Scientist: The target is Immunity protein 68 from Paenibacillus, and the sequence may cover only one of its domains. The binder is a 94-residue minibinder. How does the starting design sit?

Target: MFEIKYRIIVDESHWKKMNLEQIEKEGGIEGFFQLNLHSVDYGYCHDRELAEGEEGFDIISTWLSNLLEVCLLIDDTKYVAIKDTESYNTWLEFISADNDLLVSVIQSDSFISEYVITKPLENRVYPEWRDITVKREEFIEEVIINTKKFISDLAQINPFISMSQRLVQLQSMLEKVSQ

Starting design: MSEEQRRAKRILRKSLPILEKESSPEEALALIKEAARRVRRGGVDRLRKEAGVEVGYALYYVYRVFDEEEVEEFLEAVERARSWEEVLELARRL

This is the structural model for those sequences.
């Protein structure tokens, strides 16, 4: 079982009023983002009412974009790691094994400017869980479903968001994965 | 606020649930207070080796991207916090 949970945390009244130029100047779409794999998880997402001043601490669009990259690359490379961009040195490692993916949390102090890589990190360690097996087709379908829902959620807030460079690129990757 | 400052806040706020999950509210409070004290006394280079990895990174990044006065006020408030909830509130207000 592979499950994505996210919660968009933006000031919707502010975002509803922005034009495309203003949206392009904003950062990514902030909120909570969590992966659930059988009995383990990575990330954080809650359903409670937000505390005063509580803001998201993940960029949801970046997570989905990087997971789509895994979908696009994993068959050819057999290995993909994606950086948790809001962490010091933590990555999620995906290894293809027949109809399955082996998923691990890894840490490495190696400096790498890319957020998606296809060669194993040198000196990586496994500080938490390692080699959790998920079905490849279930992984791909969960990424597709959540990306579609995310785009739909944003369009309901402001259709101009879907026209932004960030979302156009996300849609392009989604289409490629869906072929 | 700059995009680097916004990212530093996200990194800080993400580091706190991680520290709490790996320990307890009482232990997390002690660790972040020690990390804050070390940054104020010896700068950030020593922090990477002696604090929790994510909290150490968070404080390093905050130190780099906020004004010296803002950083000093924040770190001093963390050192004086009496509960983990106070630390969470400080991070939300930064």

Colleague: Mostly on its first helix, which lies along an acidic stretch of the target. The binder's Arg10 forms salt bridges with the target's Glu30 and Glu86, Arg13 with Glu55, Lys14 with Asp58 and Asp84, and Lys21 with Asp41. Phe57 of the target gives these long side chains something to pack on. Further along the binder, Glu54 and Tyr57 on helix 4 meet the target's Ser87 and Tyr88, and Arg92 on helix 6 lies over Ala51, Gly53 and Glu54. Structures and outcomes alike are computed: each verdict condenses how a prediction model sees the interface, and none is a laboratory measurement.

Scientist: The first round makes three changes: asparagine in place of Arg7, methionine in place of Pro17 and tyrosine in place of Arg92. What happens?

Colleague: Computed binding is about level, so the template stays as it was. Arg7, on helix 1, hydrogen-bonds to the backbone of the target's Thr85; asparagine only grazes Glu86. Methionine keeps the Phe57 contact and adds Tyr44, while Tyr92 holds on to Gly53 alone. Perhaps the gain at 17 offsets losses at the other two, but the round can't separate them.

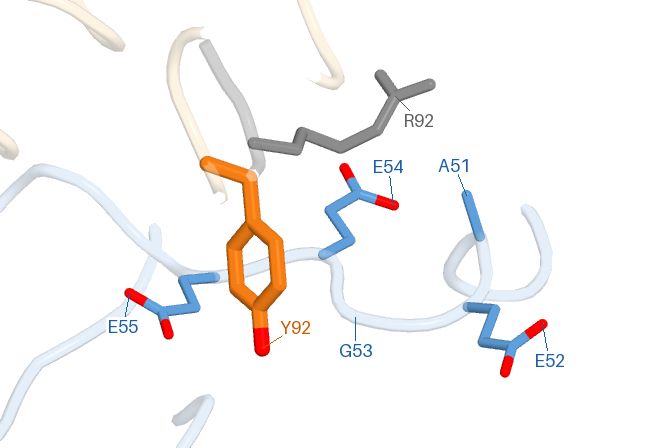
Tyrosine in place of the binder's Arg92, near target residues Ala51 to Glu55; the old side chain is gray, the new one orange and the target's residues blue. The close-ups each come from a single predicted structure, whose polar contacts are dashed; the text goes by what most predictions agree on, which may be fewer bonds.

Scientist: Next is leucine in place of Tyr57, on helix 4. How does it fare?

Colleague: It is predicted to diminish binding, and the template stays. Tyr57 packs on the target's Ser87 and Tyr88; leucine keeps only Tyr88. The binder's Arg48 also loses its hydrogen bond to Tyr88, although Arg7 and Ile11 pick up contacts with Ser87. Leucine is smaller and has no aromatic ring, which may cost some contact on this template.

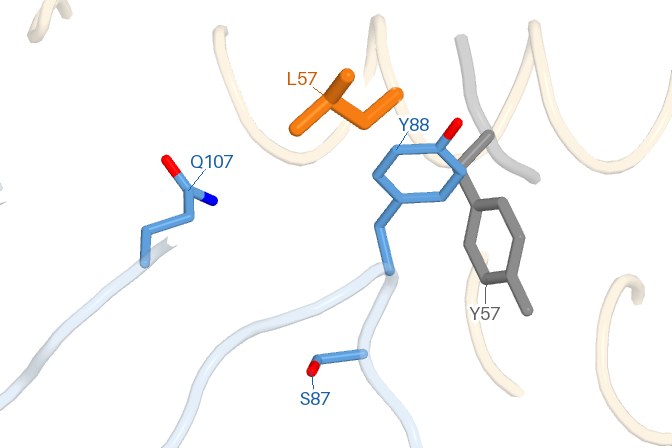
Leucine in place of the binder's Tyr57, with target residues Ser87, Tyr88 and Gln107.

Scientist: Now two changes on helix 1: tyrosine in place of Arg10 and aspartate in place of Lys14.

Colleague: The predicted effect is strongly negative, and the template is kept. Arg10 bridges Glu30 and Glu86 of the target, and Lys14 bridges Asp58 and Asp84. With both replaced, the model no longer settles on a docked position. The likely reason is charge: two positive groups are gone, and a negative one now faces acidic residues. The pair can't be split.

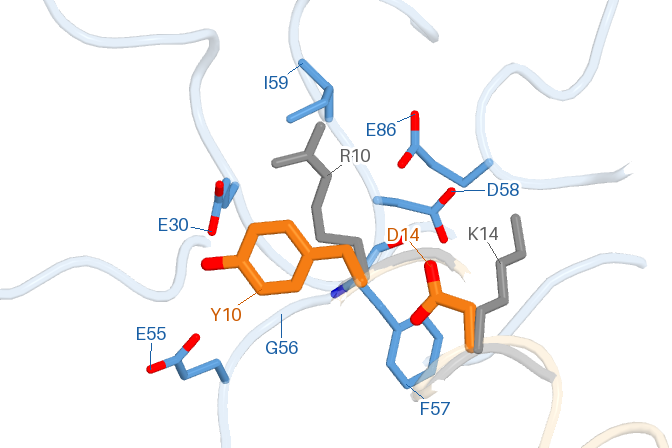
Tyrosine in place of the binder's Arg10 and aspartate in place of Lys14, laid onto the earlier design's pose, with target residues including Glu30, Phe57, Asp58 and Glu86.

Scientist: Another combination: arginine in place of Lys21, glycine in place of Tyr57 and histidine in place of Tyr61.

Colleague: This is predicted to destabilize the complex badly, so nothing carries forward. Lys21, on helix 1, has a salt bridge with the target's Asp41; Tyr57 covers Ser87 and Tyr88; Tyr61, on helix 4, has no steady contact. The new docking is uncertain. Arginine keeps the positive charge, whereas glycine removes the whole side chain at 57, so that loss is a plausible contributor, though unproven here.

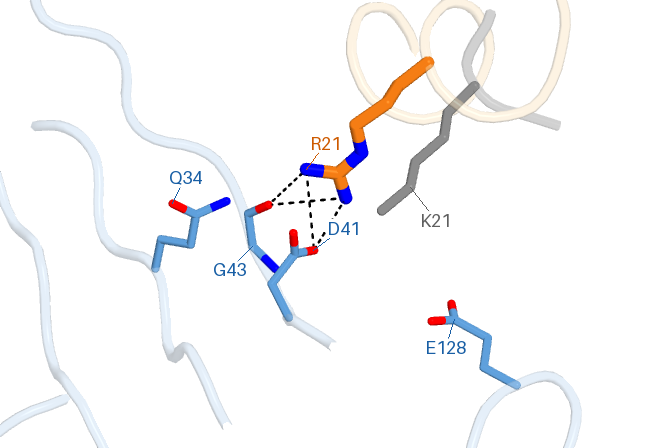
Arginine in place of the binder's Lys21, with target residues Gln34, Asp41, Gly43 and Glu128.

Scientist: A single change next: lysine in place of Arg13, on helix 1. Both are positively charged.

Colleague: Even so, it underperforms in silico by a wide margin, and the template stands. Arg13 pairs with the target's Glu55, packs on Phe57 and hydrogen-bonds to the backbone of Gly56. With lysine, the model finds no dependable placement. Charge alone seems not to be enough: arginine's larger head group can make more hydrogen bonds at once, which may matter here.

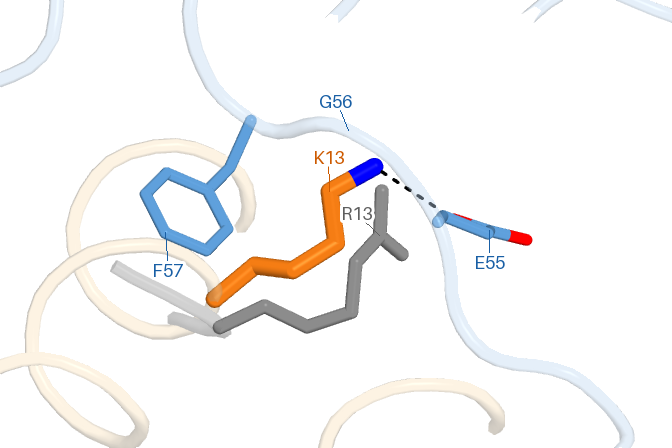
Lysine in place of the binder's Arg13, with target residues Glu55, Gly56 and Phe57.

Scientist: What about valine in place of Arg10?

Colleague: Computed binding goes down, and the template is unchanged. Arg10 reaches both Glu30 and Glu86 of the target while packing on Phe57 and Ile59. Valine is short and uncharged, so it can't form either salt bridge, and the predicted docking becomes unreliable. Losing that charge is the probable cause.

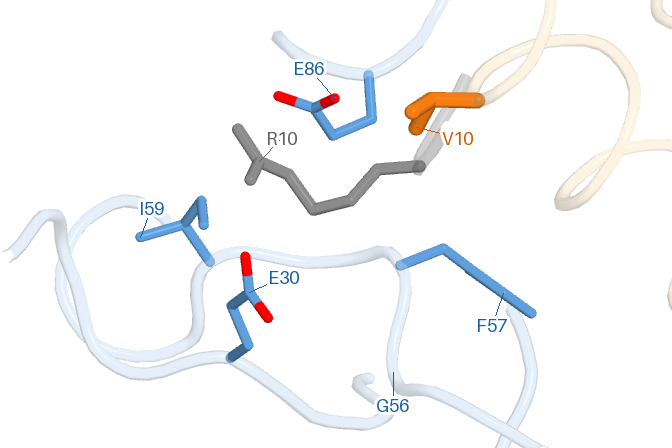
Valine in place of the binder's Arg10, with target residues Glu30, Gly56, Phe57, Ile59 and Glu86.

Scientist: Two positions without steady target contact come next: arginine in place of Lys9, on helix 1, and leucine in place of Arg38, on helix 2.

Colleague: The pair is predicted to boost binding, and both changes enter the template. Arg9 now forms a salt bridge with the target's Glu55, and the binder's Lys21 gains a hydrogen bond to the backbone of Gly43. Some contacts go, among them Arg13 on Phe57. Leu38 still touches nothing on the target. The new salt bridge is a reasonable explanation, but Leu38 may contribute in ways the contacts don't show.

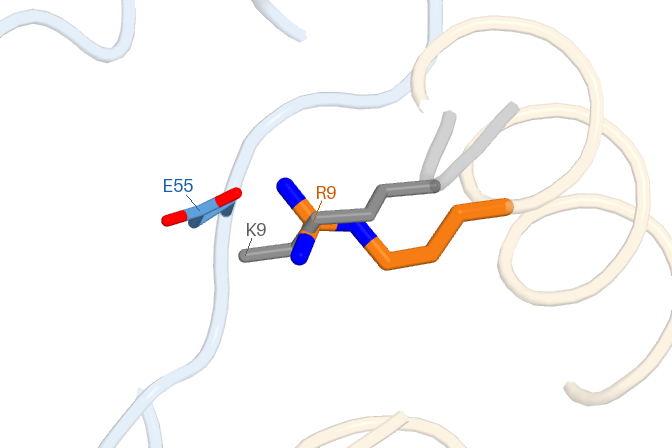
Arginine in place of the binder's Lys9, with target residue Glu55.

Scientist: On that template, lysine in place of Arg10 and methionine in place of Tyr61.

Colleague: The round is predicted to destabilize the complex, and the template stays. Lys10 keeps the target's Glu30 and Phe57 but drops the salt bridge with Glu86. Met61 just grazes Tyr88. Lysine's single charged amine may serve two acidic partners less well than arginine does, though Met61 can't be ruled out as a cause.

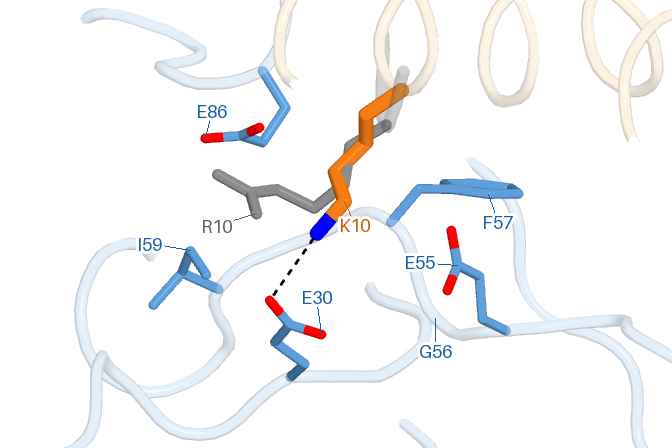
Lysine in place of the binder's Arg10, with target residues including Glu30, Phe57, Ile59 and Glu86.

Scientist: Serine in place of Ile18, on helix 1, tried alone?

Colleague: It outperforms the template in silico and becomes part of it. Ile18 only brushes the target's Gly43, and serine makes no steady contact at all. Elsewhere, Arg10 packs on Ile59 again. The direct contacts don't explain the gain; possibly a greasy side chain with little to cover is better replaced by a small polar one.

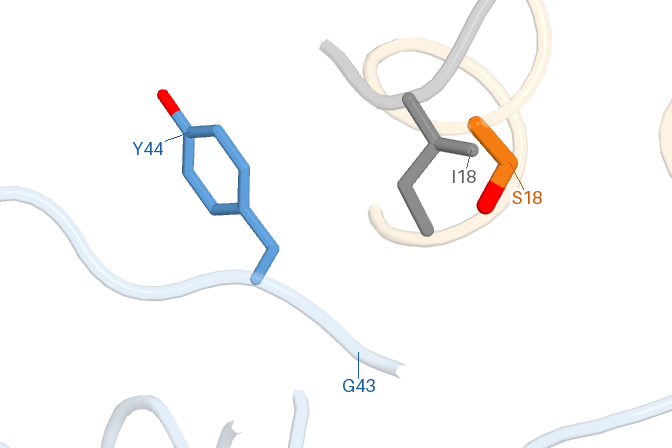
Serine in place of the binder's Ile18, with target residues Gly43 and Tyr44.

Scientist: Then threonine in place of Arg6, on helix 1, and lysine in place of Arg92, on helix 6.

Colleague: Computed binding goes down sharply, so the template holds. Arg6 has a salt bridge with the target's Glu30. Arg92 packs on Ala51, Gly53 and Glu54 and hydrogen-bonds to the backbone of Glu52. After the changes the docking is no longer clear. Threonine gives up a positive charge near an acid, a likely cost, but the share due to Lys92 is unknown.

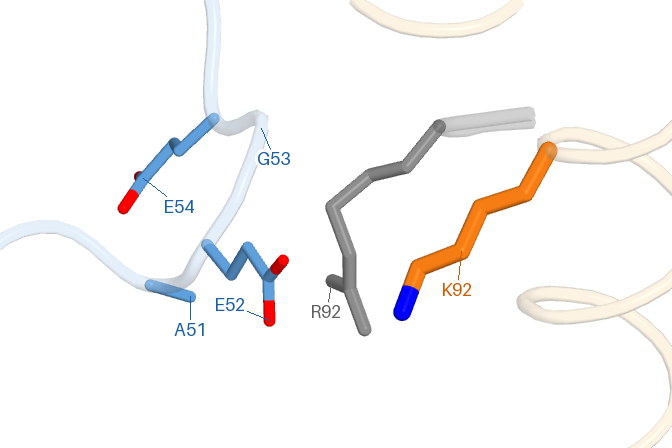
Lysine in place of the binder's Arg92, with target residues Ala51, Glu52, Gly53 and Glu54.

Scientist: Three changes at once: histidine in place of Pro17, glycine in place of Lys49, on helix 3, and aspartate in place of Tyr57.

Colleague: The predicted effect is heavily negative, and none is kept. His17 still packs on the target's Tyr44 and Phe57, position 49 has no steady contact before or after, and Asp57 still touches Tyr88. Meanwhile the binder's Glu54 loses its hydrogen bond to the backbone of Tyr88. A small, charged aspartate is a poor match for an aromatic neighbor, which may be part of it; the contacts don't account for the full drop.

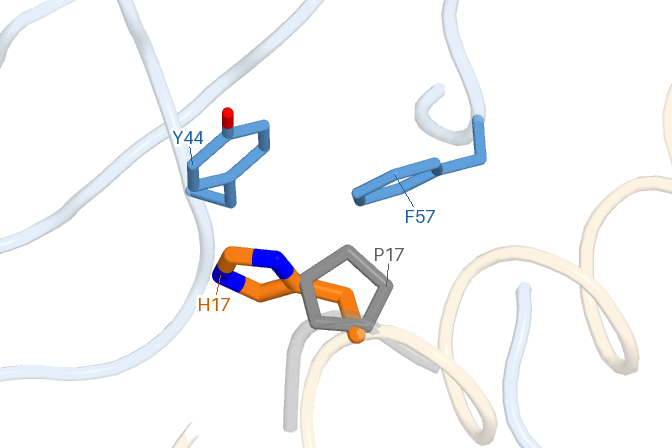
Histidine in place of the binder's Pro17, with target residues Tyr44 and Phe57.

Scientist: Now valine in place of Arg13, tyrosine in place of Val53, in the loop before helix 4, and phenylalanine in place of Arg92.

Colleague: The trio is predicted to diminish binding greatly, and the template remains. Tyr53 actually gains contacts with the target's Tyr88, Asn89 and Gln107, and Phe92 keeps its packing but loses the hydrogen bond to Glu52's backbone. Val13 still meets Phe57 but has no salt bridge with Glu55. That lost charge is a likely factor, and extra contact at 53 doesn't rescue the design.

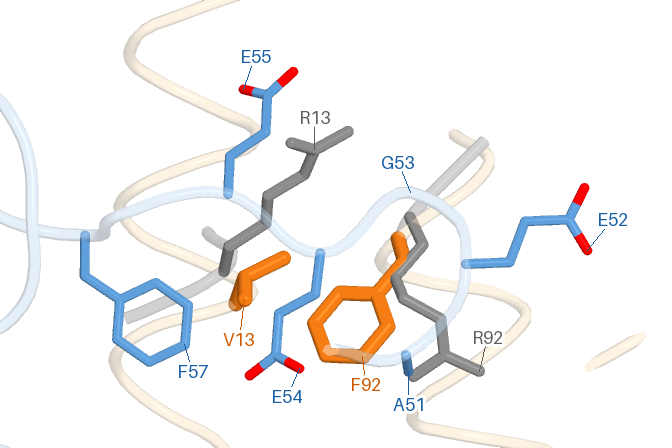
Phenylalanine in place of the binder's Arg92 and valine in place of Arg13, with target residues Ala51 to Glu55 and Phe57.

Scientist: Tyrosine in place of Lys21, by itself?

Colleague: It strongly destabilizes the complex in the prediction, and the template is untouched. Lys21 pairs with the target's Asp41 and hydrogen-bonds to the backbone of Gly43. Tyrosine has no positive charge to offer Asp41, which probably explains why the docking becomes uncertain.

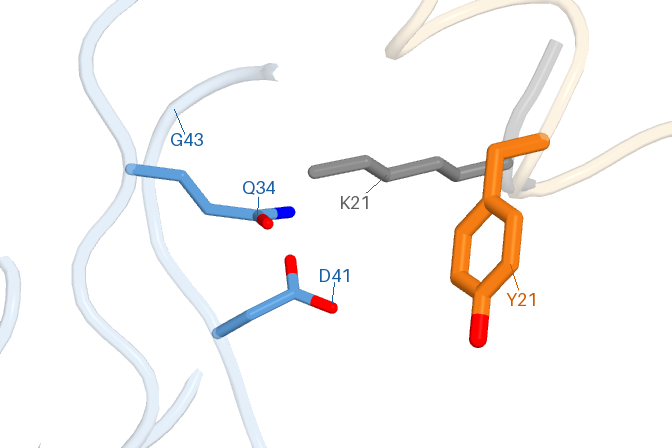
Tyrosine in place of the binder's Lys21, laid onto the earlier design's pose, with target residues Gln34, Asp41 and Gly43.

Scientist: Next, arginine in place of Ile11, on helix 1.

Colleague: It ranks level with the template, which therefore stays. Ile11 packs on the target's Glu86 and Ser87. Arg11 keeps Glu86 and adds hydrogen bonds to the backbone of Thr85 and Ser87, but it also sits near Lys83, another positive charge. That repulsion may cancel the gains.

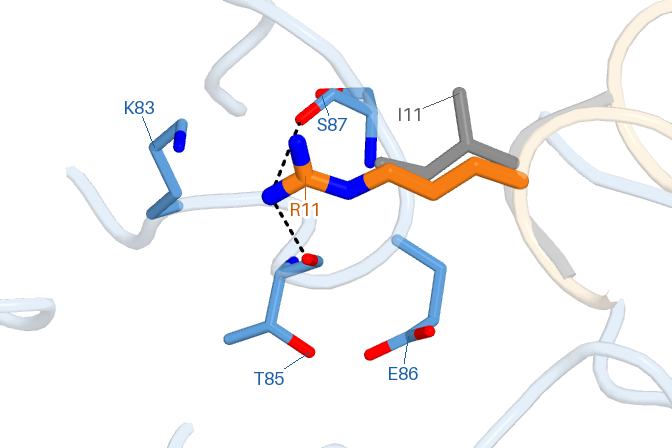
Arginine in place of the binder's Ile11, with target residues Lys83, Thr85, Glu86 and Ser87.

Scientist: Tyrosine in place of Lys21 again, now with glutamate in place of Arg92.

Colleague: It underperforms in silico by a large margin, and neither change is kept. The Lys21 change does that much alone, so this round says little about Glu92. A negative side chain beside the target's Glu52 and Glu54 would be expected to repel them, but that remains an inference.

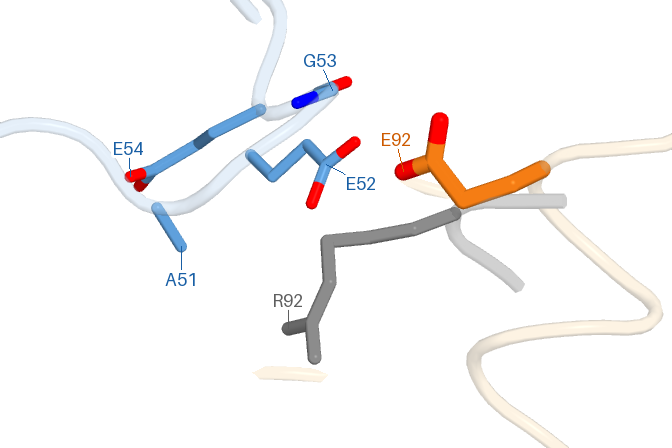
Glutamate in place of the binder's Arg92, with target residues Ala51, Glu52, Gly53 and Glu54.

Scientist: And isoleucine in place of Val53 with aspartate in place of Tyr57?

Colleague: Computed binding falls steeply, and the template stays. Ile53 loses a marginal touch on the target's Gln107. Asp57 still reaches Tyr88, but Glu54 of the binder again loses its hydrogen bond to that residue's backbone. Aspartate's charge and small size look unsuited to this spot, though the two changes aren't separated.

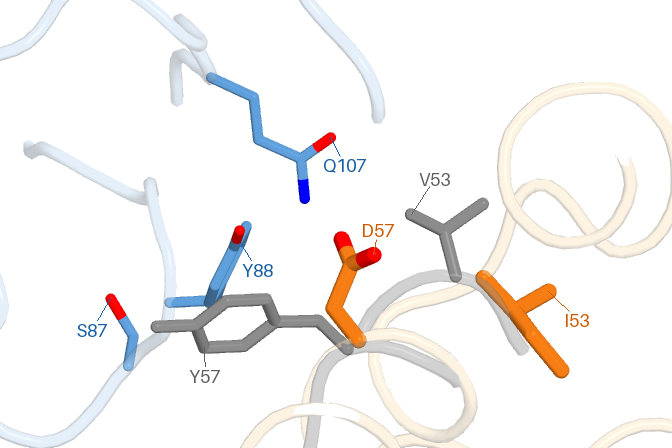
Aspartate in place of the binder's Tyr57 and isoleucine in place of Val53, with target residues Ser87, Tyr88 and Gln107.

Scientist: Next come glycine in place of Ile11, valine in place of Ile32, on helix 2, and leucine in place of Tyr57.

Colleague: Together they are predicted to boost binding, and all three join the template. Gly11 barely meets the target's Glu86 and Tyr88, and position 32 has no steady contact either way. Leu57 packs on Tyr88 and Asn89, Arg7 gains a salt bridge with Glu86, and Glu54 adds hydrogen bonds to the backbone of Asn89 and Thr90. Less bulk at 11 may let its neighbors settle closer. Leucine at 57 did worse alone on the starting design, so its value seems to depend on its surroundings.

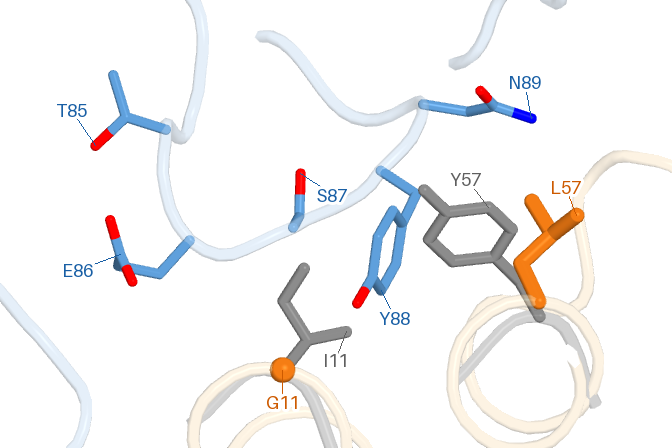
Leucine in place of the binder's Tyr57 and glycine in place of Ile11, with target residues Thr85 to Asn89.

Scientist: So which design is best overall?

Colleague: This one, predicted to be far better than the start, with a confidently modelled interface. It carries Arg9, Gly11, Ser18, Val32, Leu38 and Leu57.

Final design: MSEEQRRARRGLRKSLPSLEKESSPEEALALVKEAARLVRRGGVDRLRKEAGVEVGLALYYVYRVFDEEEVEEFLEAVERARSWEEVLELARRL

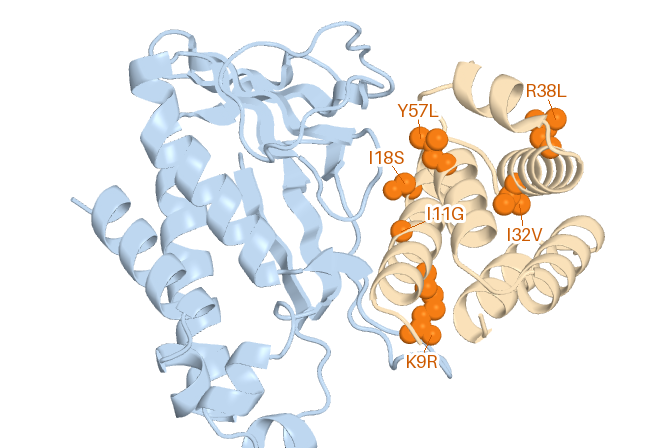
The whole final complex, with the target pale blue, the binder pale orange and the side chains that differ from the start shown as orange spheres.

Scientist: What does this target want from a binder?

Colleague: The predictions favor a positively charged first helix against the target's acidic patch. Position 10 wants arginine: valine alone lowers computed binding, and lysine or tyrosine does so in company. Position 13 also wants arginine, since lysine alone fails badly. Position 21 wants lysine to meet Asp41; tyrosine alone is strongly disfavored, and arginine was tried only alongside other changes. Arginine at 9 looks helpful, and Lys14 is best left in place, though neither was tested alone.

Around the target's Tyr88, the predictions favor an uncharged side chain of some size at 57, tyrosine or leucine depending on context. Both rounds with aspartate there and the one with glycine fare far worse, always with other changes present. Glu54 was never varied, but its hydrogen bonds make it worth keeping. At 92, arginine makes the fullest contacts; tyrosine came out level in a mixed round, and the rest is unresolved. Position 11 tolerates variety.

What to avoid is negative charge facing the acidic patch, the loss of a salt-bridging side chain, and the assumption that more contacts, as with tyrosine at 53, will make up for it.